A nanobody against a bacterial nucleotidyltransferase

A glutamine at the very end of the target chain lies within the site, beside a helical surface of leucines, serines and charged residues. The target is a bacterial nucleotidyltransferase, possibly a single domain, and the binder is a nanobody. Every structure and binding outcome here is computed, not measured.

Target sequence: MERSKVFLERLSDFSKSLASLDEALNLDLSKFNEIELDLVKNGQIQKFEYSIELYWKIIKTFLIEQHGIETVSPKSAIKEFFGVNLIDEEEYELLIQMIDDRNRLSHIYNELFFNEIYSRLVKYLSLMQKVIKKIQ

Starting nanobody: QVQLQESGGGLVQAGGSLRLSCAASGNNLKNFFVGWYRQAPGKEREFVAGIILGFIFFADSVKGRFTISRDNAKNTVYLQMNSLKPEDTAVYYCAALNPSSDDEYWGQGTQVTVSS

Numbering runs sequentially along each chain, with no antibody scheme. Substitutions are always in the binder, and each design is built on, and compared with, the current lead.

Is the I52L, G54E variant going to bind worse than the start? Prediction: no, better. In CDR2, I52 only grazes target L8, L11 and S12, whereas leucine packs against them. G54's backbone hydrogen bond to target K133 gives way to one between E54 and target S15. Snugger packing, the new bond or both may explain the gain. This becomes the current lead.

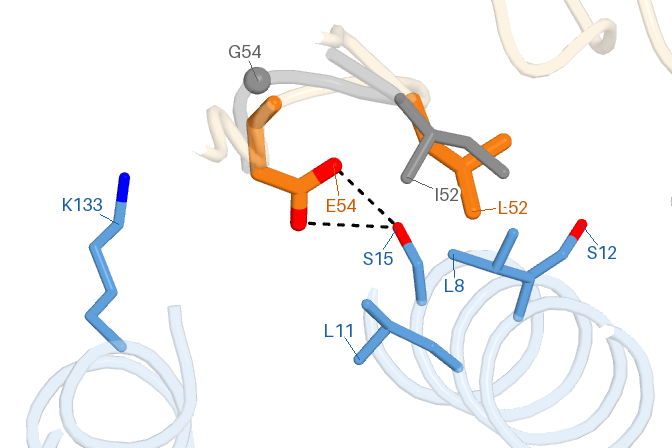
I52L and G54E near target L8, L11, S12, S15 and K133, with old side chains gray, new ones orange and target residues blue. The close-ups each come from a single predicted structure, whose polar contacts are dashed; the text goes by what most predictions agree on, which may be fewer bonds.

Is binding lost with F57N and D102N? Prediction: yes, it declines sharply, and no reliable pose emerges. In the current lead, CDR2's F57 rests against target R3, F7, L8, L11 and Q136, while CDR3's D102 only brushes target K5. A small polar amide probably cannot replace that ring, though neither substitution is tested alone.

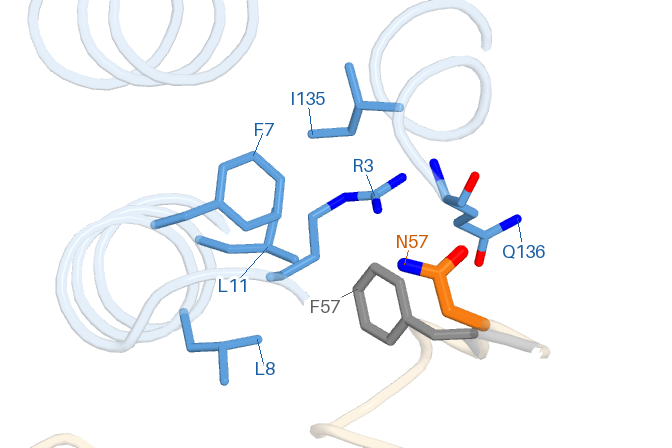
F57N laid onto the earlier pose, near target R3, F7, L8, L11 and Q136.

Hypothetically, would E54M with S101T make binding worse or better? Prediction: much worse. Methionine gives up E54's hydrogen bond to target S15, and T101 in CDR3 loses the backbone bond to target K5. Binder L52 and L53 also slip off target S12, suggesting that both loops are disturbed.

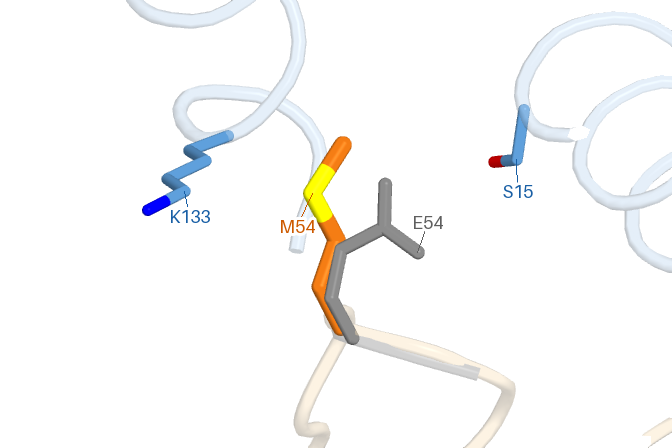
E54M near target S15 and K133.

Is the L52H, P99F, S101T variant going to bind worse? Prediction: yes, far worse, with no dependable pose. A polar ring replaces the leucine lying on target L8 and L11. CDR3 also loses a rigid proline that packs against target E9 and S12 and, like S101, bonds to target K5 through its backbone. Any of these could be responsible.

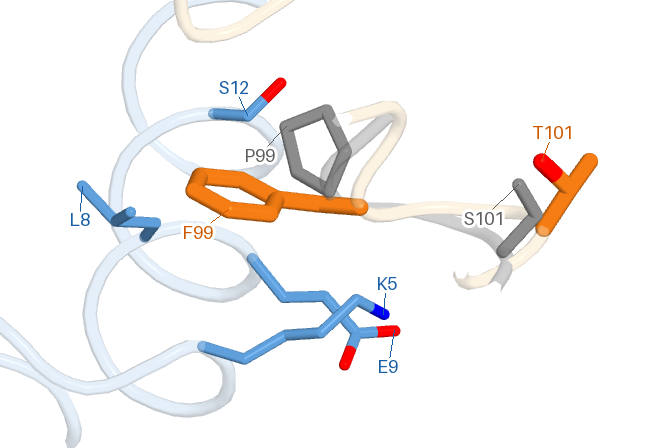
P99F and S101T laid onto the earlier pose, near target K5, L8, E9 and S12.

Is binding lost with L53Y and F55Y? Prediction: yes, it declines. In CDR2, Y53 adds a hydrogen bond to target S12, and Y55 keeps phenylalanine's contacts with target L11, I132 and Q136. However, binder E54 releases target S15, and binder P99 releases target K5 and E9. The local gain apparently fails to cover those losses.

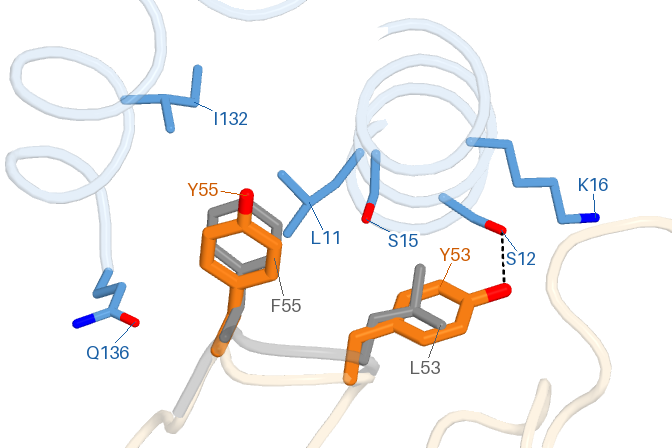
F55Y and L53Y near target L11, S12, S15, I132 and Q136.

Would L52F with S101N make binding worse or better? Prediction: much worse. N101 keeps the backbone bond to target K5, but F52 no longer packs on target L11, and binder P99 shifts from target K5, E9 and S12 to L8. The ring may be too bulky for the space leucine fills.

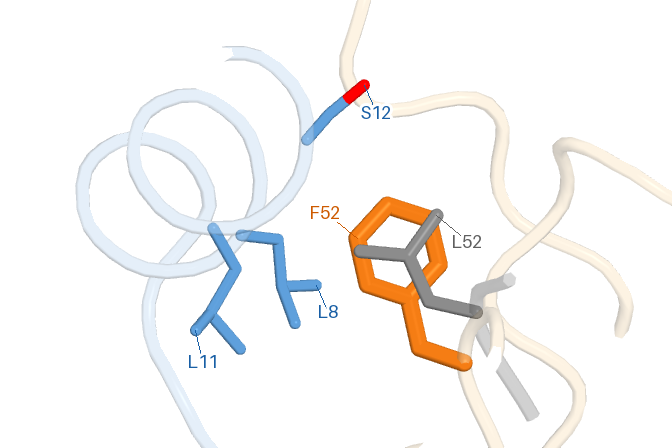
L52F near target L8, L11 and S12.

Is the N98S, P99F, S101W variant going to bind worse? Prediction: yes, far worse. F99 packs against target L8, E9 and S12, but the backbone bonds from binder positions 99 and 101 to target K5 vanish, as does N98's light touch there. Binder I56 also loses its bond to target Q136. The bulky rings plausibly reshape CDR3.

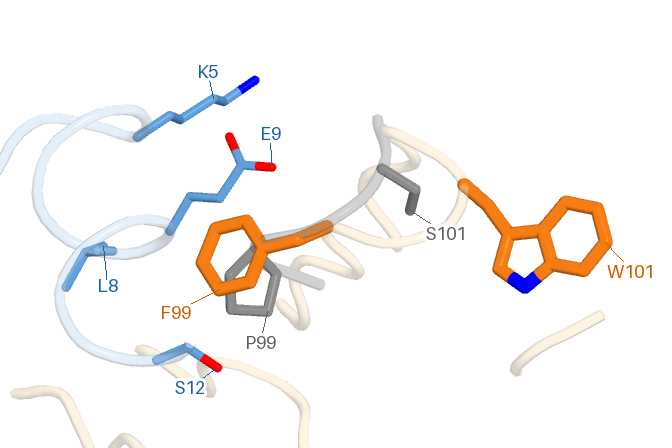
P99F and S101W near target K5, L8, E9 and S12.

Is binding lost with N31D, F33Y and I56T? Prediction: no, it is gained. In CDR1, residue 31 still only skims target K16, and residue 33 still packs on target L8. In CDR2, T56 keeps the backbone bond to target Q136. Framework Y37 gains packing on target E2, while binder L53 and E54 loosen from target S12 and S15. Aspartate's charge may suit the nearby lysine, but the contacts do not clearly explain the improvement. This is now the current lead.

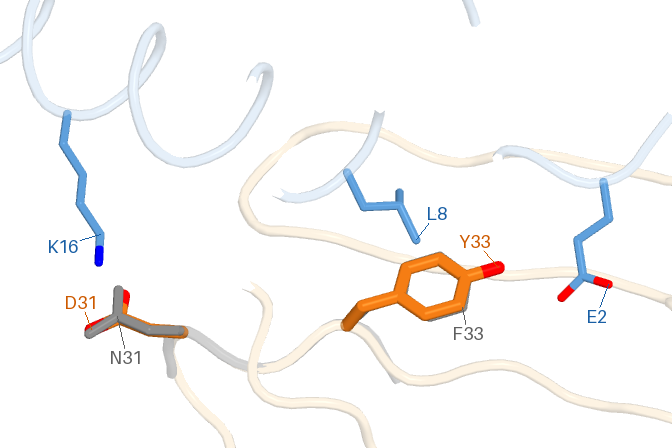
F33Y and N31D near target E2, L8 and K16.

Would L53H, E54V and F55R make binding worse or better? Prediction: much worse, without a credible pose. L53 and E54 touch the target only lightly in the current lead, whereas F55 packs against target L11, I132 and Q136. Placing a charge on that largely greasy patch is the likeliest cause.

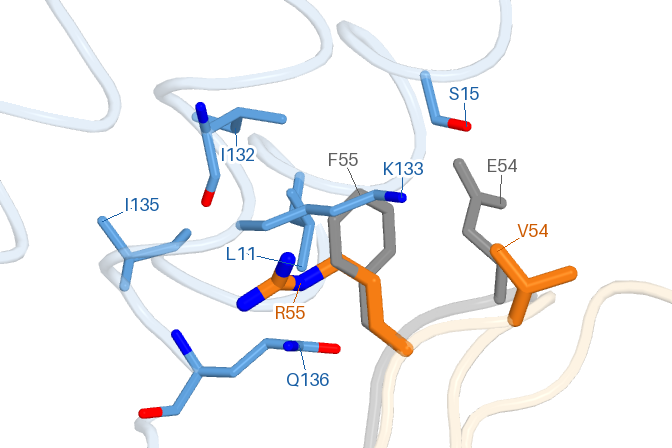
F55R and E54V laid onto the earlier pose, near target L11, S15, I132 and Q136.

Is the L53T, F55V, S101D variant going to bind worse? Prediction: yes, far worse, again with no trustworthy pose. Valine is hydrophobic but may be too short to span target L11 and I132. The accompanying substitutions, beside target S12 and K5, could also contribute.

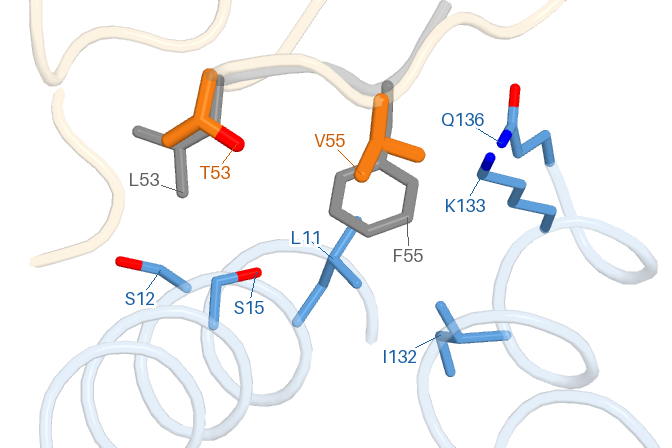
F55V and L53T near target L11, S12, S15, I132 and Q136.

Is binding lost with L53Y, F55N and T56H? Prediction: yes, it falls steeply. Y53 gains packing on target S12 and S15. N55 still touches target L11, but trades packing on I132 and Q136 for a hydrogen bond to the I132 backbone, and H56 loses the bond to target Q136. A weaker hold on the target's tail seems to outweigh the additions.

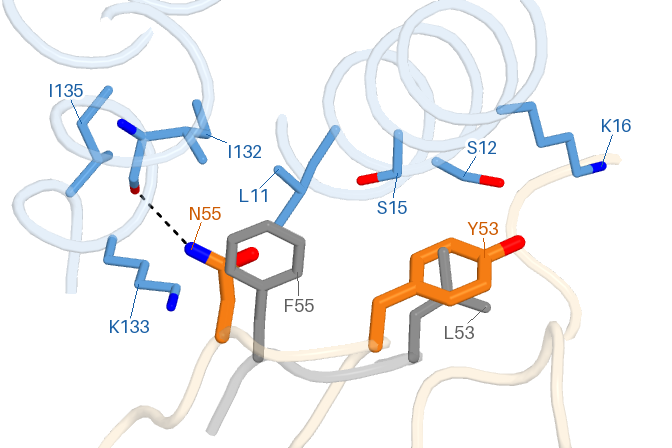
F55N and L53Y near target L11, S12, S15 and I132.

Would L53M, E54D and P99L make binding worse or better? Prediction: neither, it stays about the same. M53 settles against target S12 and S15, while D54, like E54, barely reaches the target. L99 packs on target L8 instead of E9 and S12, and binder S101 loses its bond to target K5. Gains and losses may cancel, and the current lead stays.

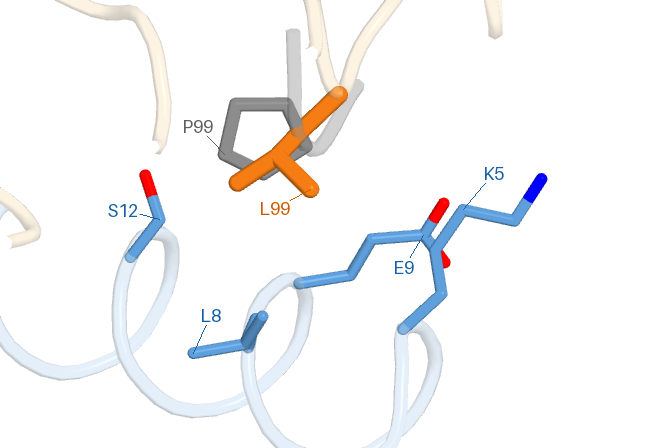
P99L near target K5, L8, E9 and S12.

Is the D31E, L53F, F55D variant going to bind worse? Prediction: yes, far worse. E31 forms a salt bridge with target K16, and F53 packs against target S12, S15 and K16. Yet D55 keeps only target L11, losing I132 and Q136. Extra contacts nearby apparently cannot compensate for swapping this ring for a small acid.

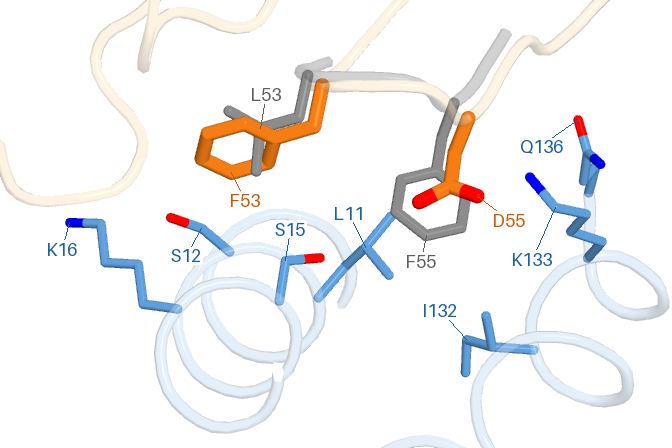
F55D and L53F near target L11, S12, S15, K16, I132 and Q136.

Is binding lost with F55L and F57L? Prediction: yes, it drops heavily, and no convincing pose appears. Leucine preserves greasiness but lacks the broad, flat face that F55 presents to target L11 and I132, and F57 to target R3 and F7. Size and shape seem to matter at one or both positions.

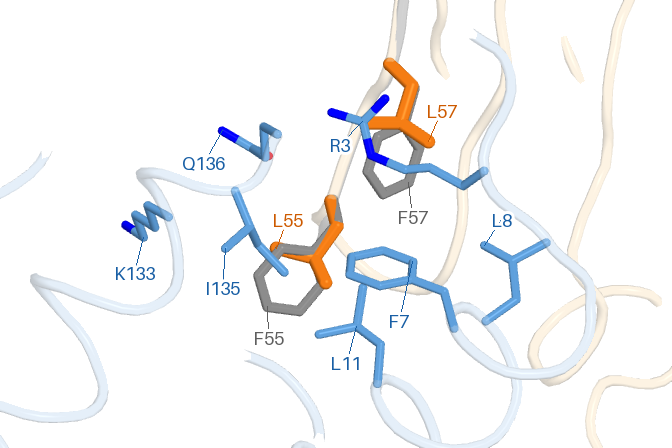
F55L and F57L laid onto the earlier pose, near target R3, F7, L11 and Q136.

Would F32Y, S100H and D102E make binding worse or better? Prediction: better. CDR1 residue 32 makes no lasting contact before or after. In CDR3, S100 is similarly idle, but histidine packs against target E9 and D13 and hydrogen-bonds to D13. E102 gives up the salt bridge D102 makes with target K5, while binder E54 regains target S15. Histidine's reach to the acidic patch is a plausible, though not isolated, cause. This becomes the current lead.

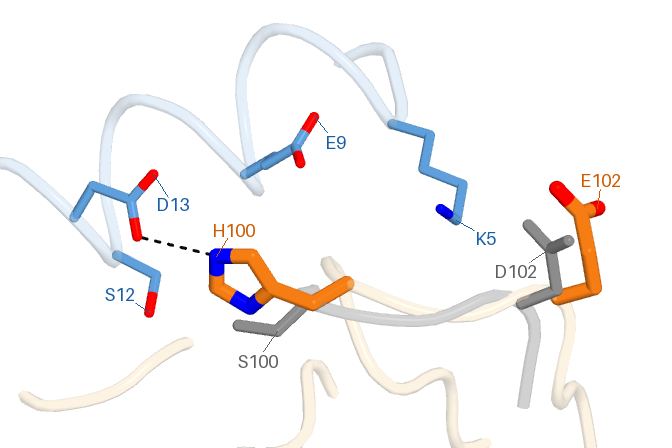
S100H and D102E near target K5, E9, S12 and D13.

Is the D31R, L53R, F58N variant going to bind worse? Prediction: yes, far worse, and in a different pose. R31 loses the salt bridge D31 now makes with target K16. R53 leaves target S12 to pair with target E93, and CDR2 residue 58, previously without steady contact, grazes target S119. Positive charges near target K16 may disfavor the original site.

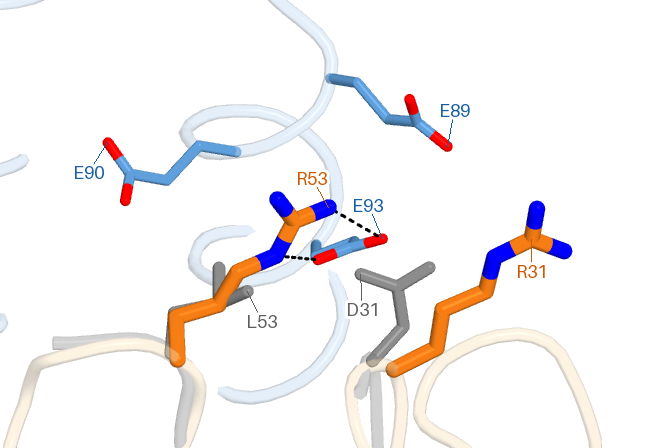
L53R and D31R, with the old binder laid onto the new pose, near target E89, E90 and E93.

The best design overall carries N31D, F32Y, F33Y, I52L, G54E, I56T, S100H and D102E. It is predicted to bind far better than the start, with a confidently modeled interface.

Final nanobody: QVQLQESGGGLVQAGGSLRLSCAASGNNLKDYYVGWYRQAPGKEREFVAGILLEFTFFADSVKGRFTISRDNAKNTVYLQMNSLKPEDTAVYYCAALNPHSEDEYWGQGTQVTVSS

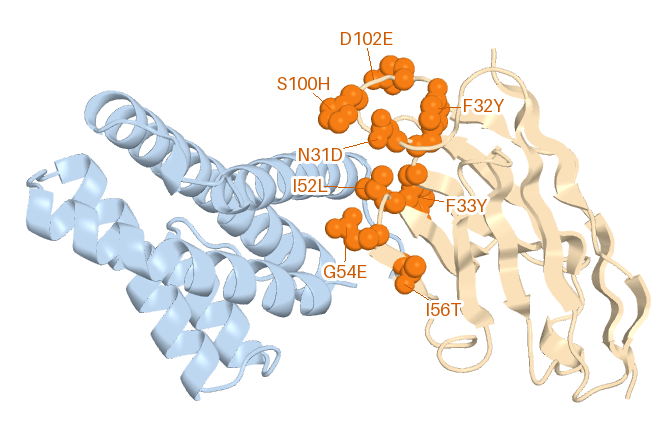
The final complex, with the target pale blue, the binder pale orange and side chains differing from the start as orange spheres.

What does this target want? The predictions favor a hydrophobic center: binder L52 against target L8, L11 and S12, Y33 on target L8, F55 across target L11 and I132, and F57 against target R3 and F7. Both phenylalanines and the T56 backbone hold the terminal target Q136.

Around that center, they favor polar partners: an acid at binder position 31 for target K16, glutamate at 54 for target S15, and histidine at 100 for target E9 and D13. P99 and S101 present their backbones to target K5, while framework Y37 and F47 meet target E2.

The predictions argue against replacing F55 or F57, putting a ring at 52, crowding 99 and 101 with aromatics, or placing arginines at 31 and 53. Because substitutions always come in groups, these preferences are inferences, best supported at position 55, where every design that replaces phenylalanine is predicted to bind worse.